# Nanobody changes at a helical site on 7,8-dihydroneopterin aldolase

An arginine stood out among the acidic and nonpolar side chains of this largely helical site on 7,8-dihydroneopterin aldolase from Gammaproteobacteria. All structures and outcomes described here came from computation, not from experiment.

Target sequence: MDCVFIEGLEVEAIIGVLDWERTVEQRLLVDLDLGWDNRRPATSGALEDALDYAAVAGVARDCLREGRFHLLETAAEELASVLNERFGVTYRRIVLRKPGAVPGTKSVGVTIVRGGEA

Starting nanobody: QVQLVESGGGLVQPGGSLRLSCAASGFTLRYFDMYWVRQAPGKGPEWLSHMSFFSGKTKYTDSVKGRFTISRDNAKNTLYLQMNSLKPDDTAVYYCVALGVGYGAPDYWGQGTQVTVSS

Predicted structure:
């Protein structure tokens, strides 16, 4: 499946349920793999046939910054919905990571996949 | 299919109030940056108010600031414009708009609702 991807998008966001988490921004890392037929823009040369990955990154950043989510699971689910509705992408693999949130780990996080293979 | 349908326009006297509604279907309103835009006869479109997606932060052009209020009911998937202290210069067709972002992304416009401020 052809995809457009974003790897390692950094977002400062309010995330978590603990009292300190509601007032202190934490760094999140975002990976996105978004299904897109890249043959169309490759053939047409038309910019409007391509998925605008800069716009995707901006929307993803804004969603996570403004959402002030309690759970990573909720954040990932809402982001998946926003990307589907604003960009028309069906297949979405989203990884949200909290670097260094658990001592001794590089990161902890969630992965979701929506619009899986038929 | 995506639709935006405005309602609540009409004839009102100067100093009066109206509340416009914009019902959205086919998409989730809070996932989009939403705007109210008006167009008076013989003039270009005037972008009056903005509500950002998710947070719902609002901005207003100077001509309506303090008189108009944009709001949103996510449960009804509906955007509102409360218009107070109306003036004859507010006479226009009022549209709600969801802007697309990125290449080739469509903007969604309603059909418009006429507001006429006249004695």
């Amino acid at each position: 499946m052809d995809c457009v991807f974003i790897e390692g998008l950094e977002v400062e966001a309010i995330i978590g349920v603990l009292d300190w988490e509601r007032t202190v921004e934490q760094r999140l890392l975002v990976d996105l793999d978004l299904g897109w037929d890249n043959r169309r823009p490759a053939t047409s040369g038309a910019l409007e046939d391509a998925l605008d990955y800069a716009a995707v990154a901006g929307v993803a950043r804004d969603c996570l910054r403004e959402g002030r989510f309690h759970l990573l699971e909720t954040a990932a689910e809402e982001l998946a919905s926003v990307l589907n509705e604003r960009f028309g992408v069906t297949y979405r693999r989203i990884v949200l990571r909290k670097p260094g949130a658990v001592p001794g780990t590089k990161s902890v996080g969630v992965t979701i996949v929506r619009g899986g293979e038929a | 299919q995506v639709q935006l349908v405005e309602s609540g326009g009409g004839l009102v006297q100067p100093g009066g109030s109206l509340r416009l509604s914009c019902a959205a279907s086919g998409f989730t309103l809070r996932y989009f940056d939403m705007y109210w835009v008006r167009q008076a006869p013989g003039k270009g479109p005037e972008w009056l108010s903005h509500m950002s997606f998710f947070s719902g932060k609002t901005k207003y052009t100077d001509s309506v600031k303090g008189r108009f209020t944009i709001s949103r009911d996510n449960a009804k998937n509906t955007l509102y414009l409360q218009m107070n202290s109306l003036k004859p210069d507010d006479t226009a067709v009022y549209y709600c708009v969801a802007l697309g972002v990125g290449y080739g992304a469509p903007d969604y416009w309603g059909q418009g609702t006429q507001v006429t401020v006249s004695s």

That arginine, target R86, began in a salt bridge with binder D33 and also touched binder F32 and F53. Elsewhere in CDR1, T28 hydrogen-bonded to target E85, while R30 and Y31 engaged target E78. CDR2 covered the surface around target C63 and E66, and Y103 of CDR3 reached target L47, A50 and D52.

Every change was made in the nanobody. Each variant was built on, and compared with, the current lead, which at first was the starting design.

## Y31L

Y31L, in CDR1, ranked lower than the starting design. The tyrosine had rested against target S81, V82 and E85 and hydrogen-bonded to E78. Leucine kept the packing but could not form the bond. New contacts from binder F53 to target V82 and from binder F54 to target E78 apparently did not compensate. Either the ring or its hydroxyl could have been the important loss.

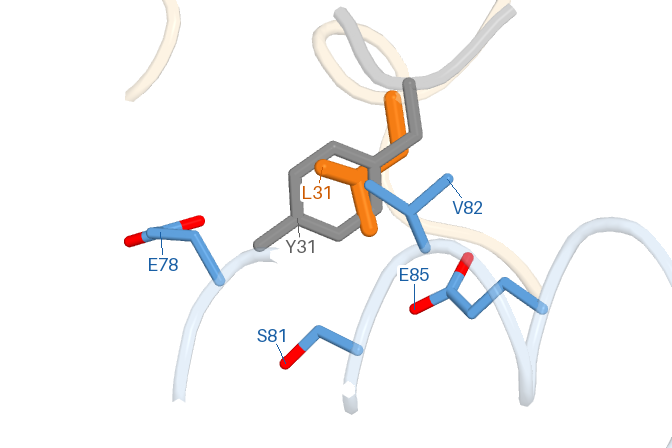
Y31L is shown with the old side chain in gray, the new one in orange, and target E78, S81, V82 and E85 in blue. The close-ups each come from a single predicted structure, whose polar contacts are dashed; only those that persist from model to model count as bonds in the text.

## F54M

F54M, in CDR2, scored above the starting design and became the current lead. Methionine still lay against target C63 and F69 but gave up the contact with V82. A flexible chain may have fitted this nonpolar patch more easily than a rigid ring, though the contacts alone did not explain the gain.

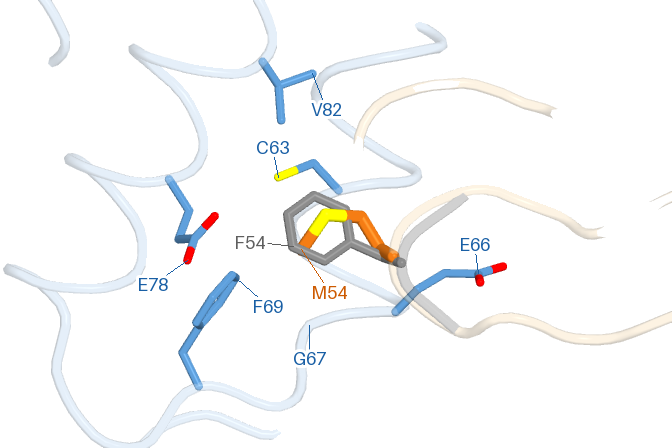
F54M is shown among target C63, E66, G67, F69, E78 and V82.

## D33I+G102S

D33I+G102S ranked far worse than the current lead. The variant could not be placed reliably on the target. Isoleucine removed the charge that had paired with target R86, while serine added a side chain where CDR3 had grazed target D52 and A55. The missing salt bridge was a plausible cause, but the two effects could not be separated.

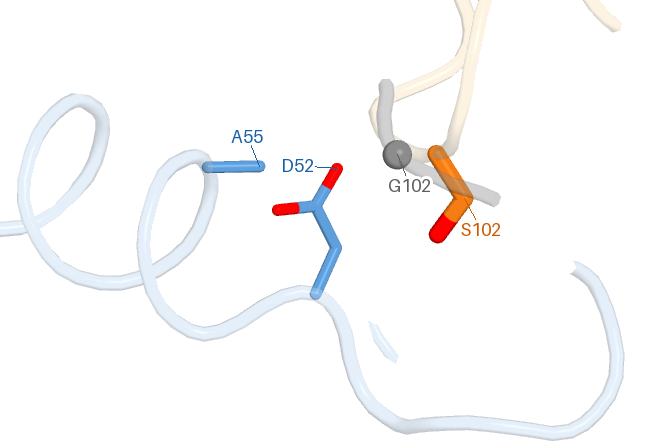
G102S appears beside target D52 and A55.

## R30N+S55H

With R30N+S55H, the modelled interaction got much weaker, and no dependable bound arrangement emerged. Binder R30 had formed a salt bridge with target E78, which a short, neutral asparagine could not reproduce. Binder S55 had hydrogen-bonded to target E66, where histidine may have been too bulky. Either change could have been responsible.

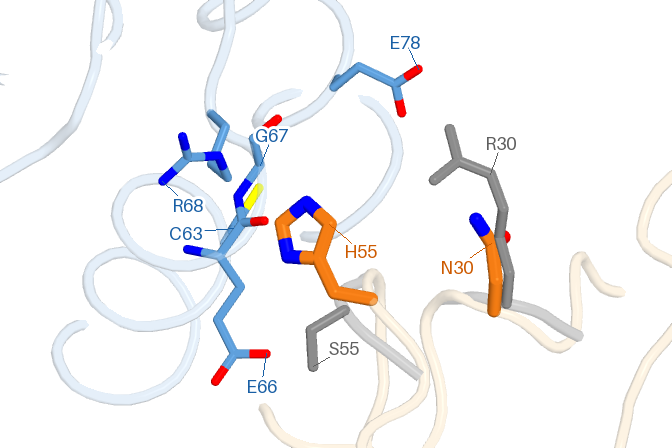
R30N+S55H is laid onto the earlier design's pose, near target C63, E66, G67, R68 and E78.

## D33Y+S52D

D33Y+S52D scored far below the current lead, and its position on the target was uncertain. Tyrosine took away the charged partner of target R86. The new aspartate in CDR2 replaced a serine that had brushed target E66, so repulsion between acids may have added to the cost.

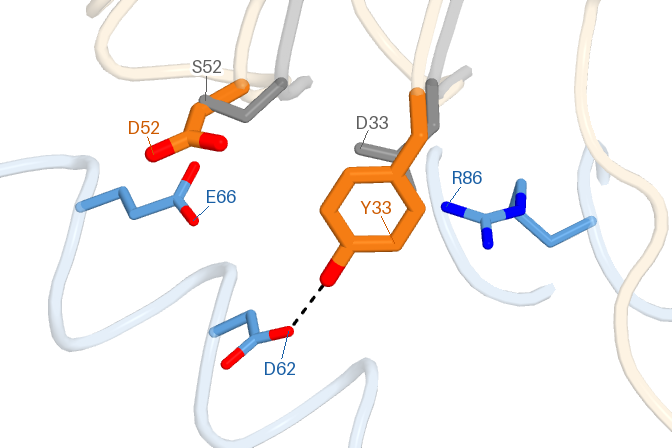
D33Y+S52D is drawn with target D62, E66 and R86.

## Y31I

Y31I ranked worse, leaving the F54M design as the current lead. Isoleucine sat against target S81, V82, E85 and R86, but the hydrogen bond to target E78 and a backbone hydrogen bond to target R86 disappeared. Binder M54 also lost touch with target F69. As with leucine, a branched aliphatic side chain seemed a poor substitute for a ring long enough to reach target E78.

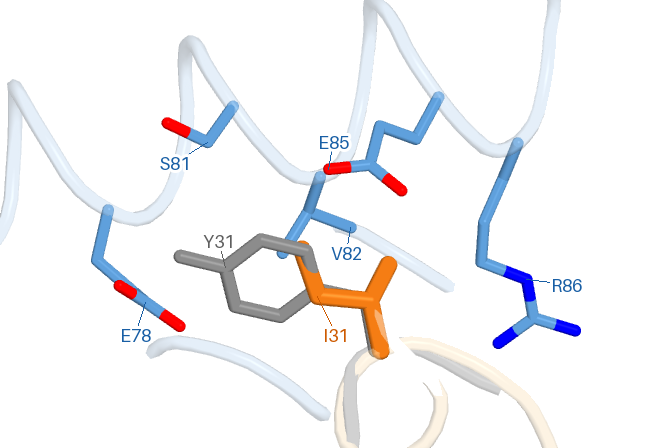
Y31I is shown against target E78, S81, V82, E85 and R86.

## S52K+Y103G

The modelled interaction got weaker with S52K+Y103G. The lysine formed a salt bridge with target E66, and binder M54 gained a backbone hydrogen bond to the same residue. Glycine, however, gave up the tyrosine's packing on target L47, E48, A50 and D52, along with its backbone bond to D52. Binder Y31, D33 and S55 also lost their polar links to target E78, R86 and E66, respectively. Removing the CDR3 ring may have loosened the whole interface, although this pairing did not isolate it.

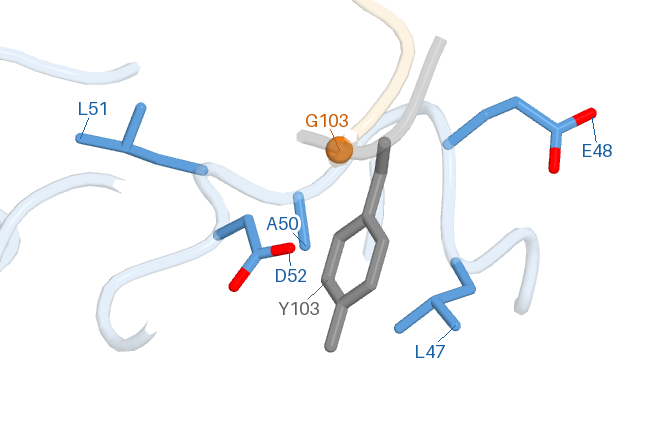
Y103G is pictured with target L47, E48, A50, L51 and D52.

## S52K+V101P

S52K+V101P ranked higher, and both changes joined F54M in the current lead. This time the lysine paired with target D62. In CDR3, valine had touched target A55, whereas proline lay against target R86 and F87. Binder S55 lost its hydrogen bond to target E66. The added charge pair and the shifted packing could each have helped, and the result suggested that Y103G had been the liability in the previous variant.

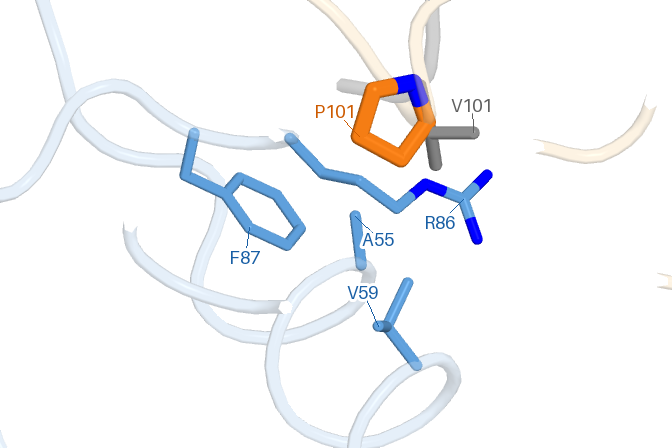
V101P is shown near target A55, V59, R86 and F87.

## D33G

D33G alone scored far below the current lead. Glycine made no lasting contact with the target, so the salt bridge to target R86 was gone, and the one between binder K52 and target D62 went with it. Hydrogen bonds returned between binder Y31 and target R86 and between binder S55 and target E66, but did not rescue the variant. The aspartate probably helped to seat the neighbouring loop as well as pairing with the arginine.

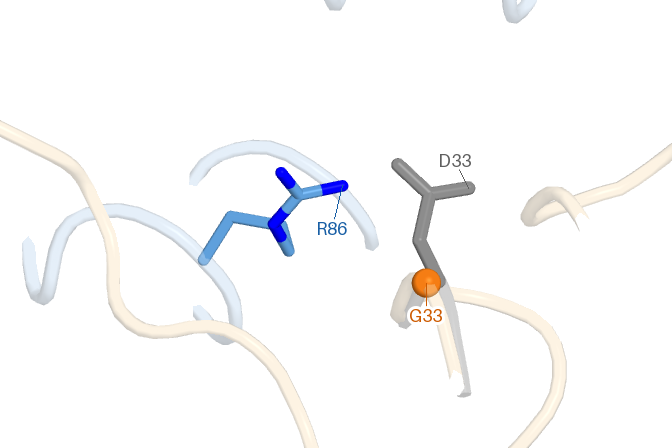
D33G appears next to target R86.

## G104D

G104D, in CDR3, ranked far lower. Glycine had only skimmed target E48, and aspartate made merely glancing contacts with target W36, E48, A50, L51, D52 and F87. The likely problem was a negative charge brought close to the target's acidic E48 and D52 without a salt bridge to offset it.

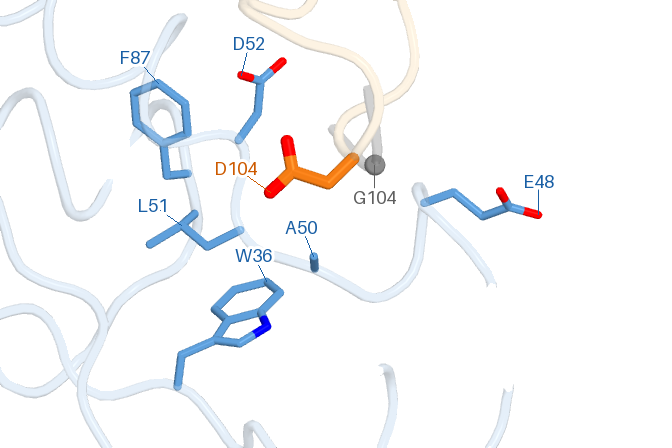
G104D is drawn among target W36, E48, A50, L51, D52 and F87.

## D33L

D33L made the modelled interaction much weaker and left the nanobody without a trustworthy placement. Leucine roughly matched aspartate in shape but had no charge to offer target R86. Taken with the glycine result, this pointed to the carboxylate as the useful feature at binder position 33.

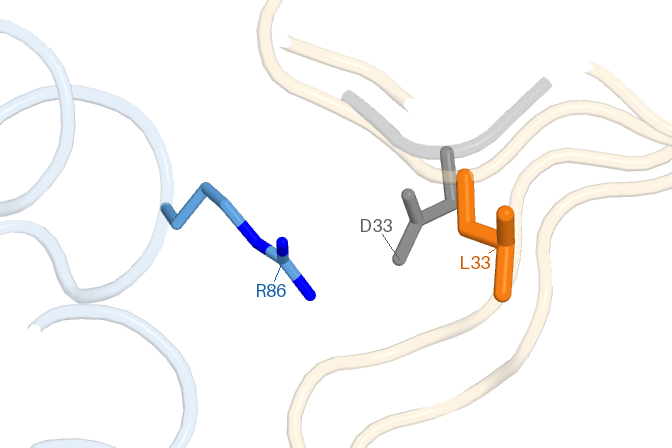
D33L is shown with target R86.

## P101F

P101F ranked far worse than the current lead. Phenylalanine kept the contact with target R86 but lost the one with F87. Binder Y31 gained a backbone hydrogen bond to target R86 and binder Y103 reached target E48, yet these did not make up the difference. The large ring may have fitted poorly where the compact valine and proline had been accommodated.

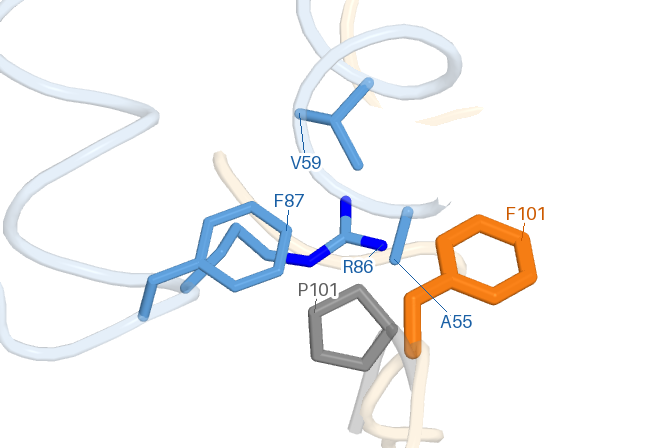
P101F is pictured beside target A55, V59, R86 and F87.

## F53S

F53S, in CDR2, scored below the current lead. The phenylalanine had covered target D62, C63 and V82, whereas serine made only faint contact with target R86. A small polar side chain probably left this partly nonpolar surface poorly filled.

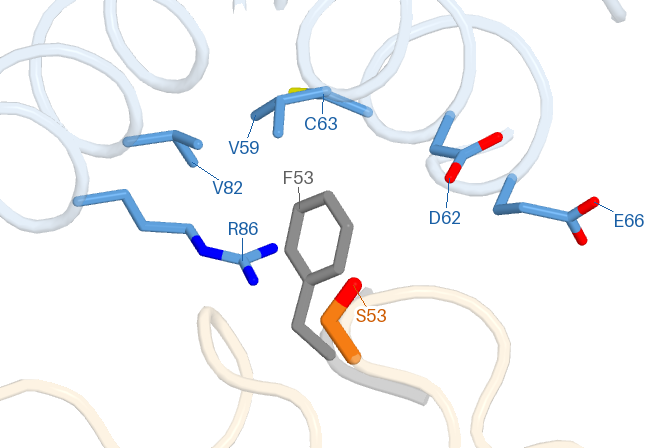
F53S is shown amid target V59, D62, C63, E66, V82 and R86.

## F32N+Y103R

F32N+Y103R ranked lower. Asparagine retained little of the phenylalanine's packing against target E85 and R86. Arginine lost the contact with target A50 but kept those with L47 and D52, adding a hydrogen bond to the backbone of the former and a salt bridge to the latter. Target E66 gained polar links to binder S55 and K57 while losing contact with binder M54. The new bonds apparently did not repay the lost aromatic packing, though neither change was tested alone.

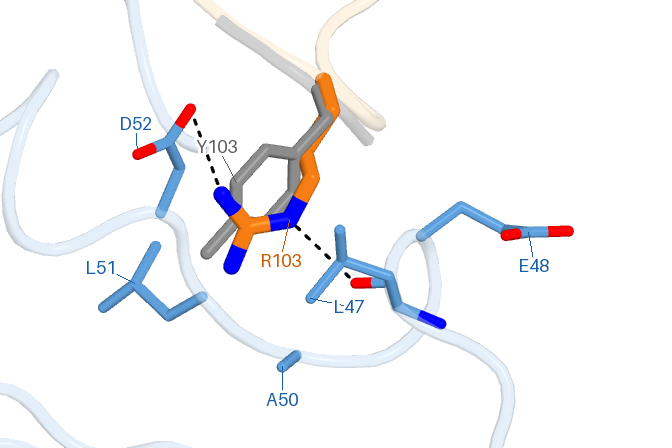
Y103R appears with target L47, E48, A50, L51 and D52.

## Y31F+S55A

Y31F+S55A ranked about level with the current lead and was not carried forward. Phenylalanine replaced the hydrogen bond to target E78 with packing and still covered target S81, V82 and E85. Alanine rested against target E66 as serine had. Set beside the leucine and isoleucine variants, this suggested that the ring at binder position 31 mattered more than its hydroxyl.

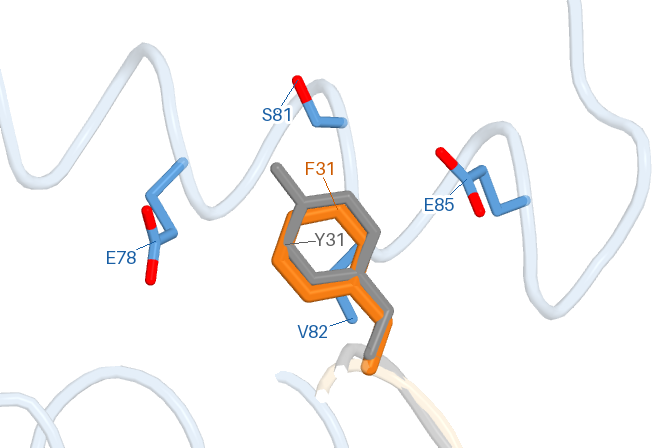
Y31F is drawn against target E78, S81, V82 and E85.

## G56D+P101T

With G56D+P101T, the modelled interaction got stronger, and this variant became the current lead. Threonine preserved the packing against target R86 and F87 and added a hydrogen bond to R86. Binder position 56 had no sustained target contact before or after, but its neighbour K57 gained packing and a salt bridge with target E66. A backbone hydrogen bond formed between binder Y31 and target R86, while that between binder Y103 and target D52 was lost. Threonine offered the more direct explanation, but the aspartate could have contributed by influencing CDR2.

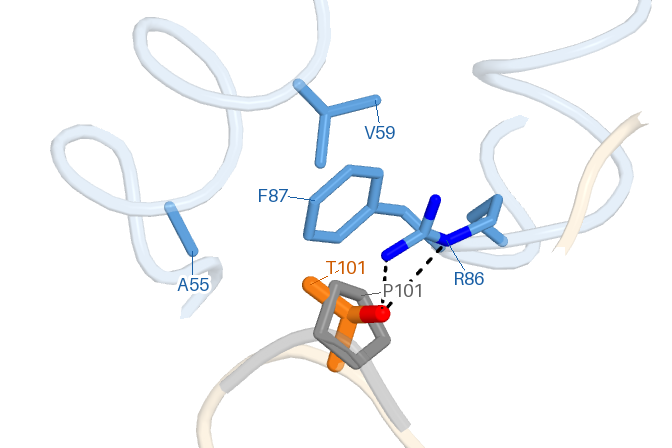
P101T is shown alongside target A55, V59, R86 and F87.

## Y31S+K57Y

Y31S+K57Y scored far below the current lead. Serine still touched target V82 and E85 and kept the backbone bond to R86, but no longer reached target E78 or S81. Tyrosine at binder position 57 exchanged a salt bridge with target E66 for a marginal contact. Binder M54 spread onto target E78 and V82, but the losses in CDR1 and CDR2 presumably outweighed this.

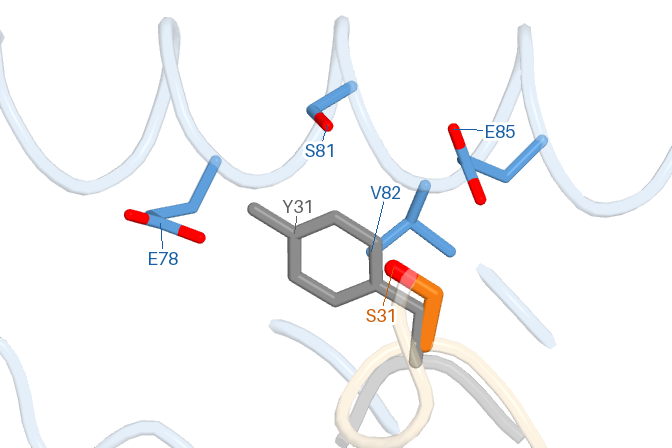
Y31S is pictured near target E78, S81, V82 and E85.

## Y31Q+G104A

Y31Q+G104A ranked far worse, and no reliable complex was predicted. Glutamine removed the ring that had lain along target S81, V82 and E85, while alanine added a methyl group near target E48 and may have restricted CDR3. Loss of the ring fitted the earlier pattern, but the alanine's share was unknown.

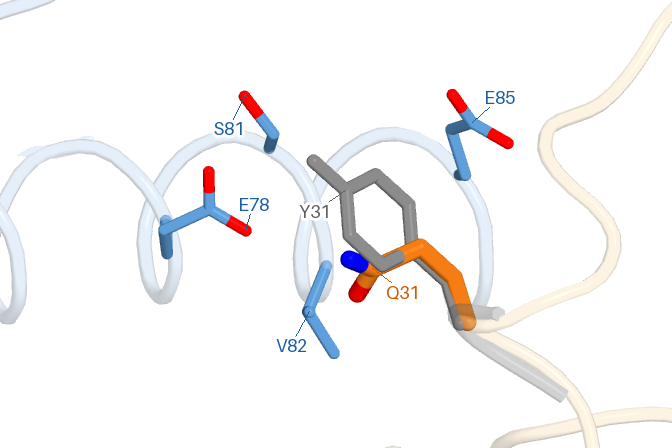
Y31Q is overlaid on the earlier design's pose, with target E78, S81, V82 and E85.

## G104K

G104K left the ranking essentially unchanged, so the current lead stood. Lysine lay against target E48 and formed a salt bridge with target D49. The contrast with aspartate suggested that this acidic stretch tolerated positive charge much better than negative. The cost of ordering and desolvating the lysine may have cancelled the benefit of its contacts.

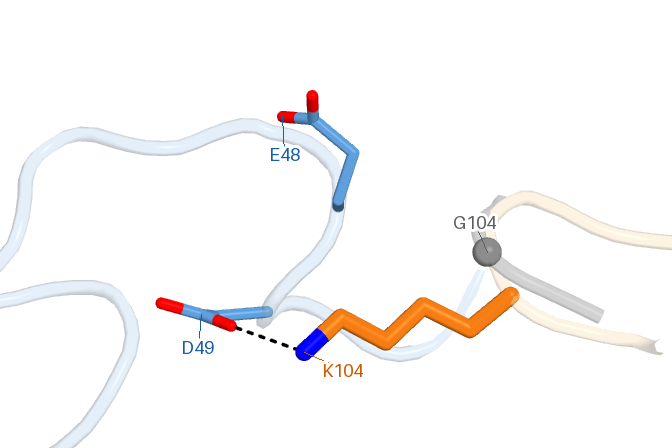
G104K is shown beside target E48 and D49.

## F54M+S52K+V101T+G56D

The best design overall carried F54M+S52K+V101T+G56D, with position 101 reached by way of proline. It ranked far better than the start, and its interface was predicted with confidence.

Final nanobody: QVQLVESGGGLVQPGGSLRLSCAASGFTLRYFDMYWVRQAPGKGPEWLSHMKFMSDKTKYTDSVKGRFTISRDNAKNTLYLQMNSLKPDDTAVYYCVALGTGYGAPDYWGQGTQVTVSS

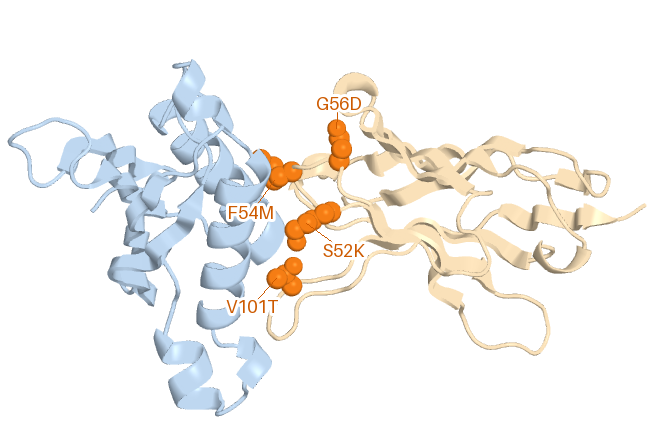
The whole final complex is shown with the target in pale blue, the binder in pale orange, and side chains that differ from the start as orange spheres.

## What the target wanted from a binder

The predictions favored a binder that surrounded target R86. Every variant that replaced binder D33 ranked far lower, although its salt bridge was not among the final design's contacts. A compact residue suited binder position 101, where threonine both packed and hydrogen-bonded, while phenylalanine fared much worse than proline.

Aromatic side chains were favored at binder positions 31 and 53, against the helical surface around target V82 and C63. They appeared useful at 32 and 103 too, though that evidence came only from paired changes. At binder position 54, flexible methionine outranked phenylalanine.

The best design met the target's acids with basic side chains: binder R30 with target E78, binder K52 with target D62, and binder K57 with target E66. None of these was tested in isolation, and an extra salt bridge did not by itself ensure a gain. The predictions argued most clearly against losing the acid at binder position 33, removing the rings at 31 or 53, putting a large ring at 101, or placing an acid at 104.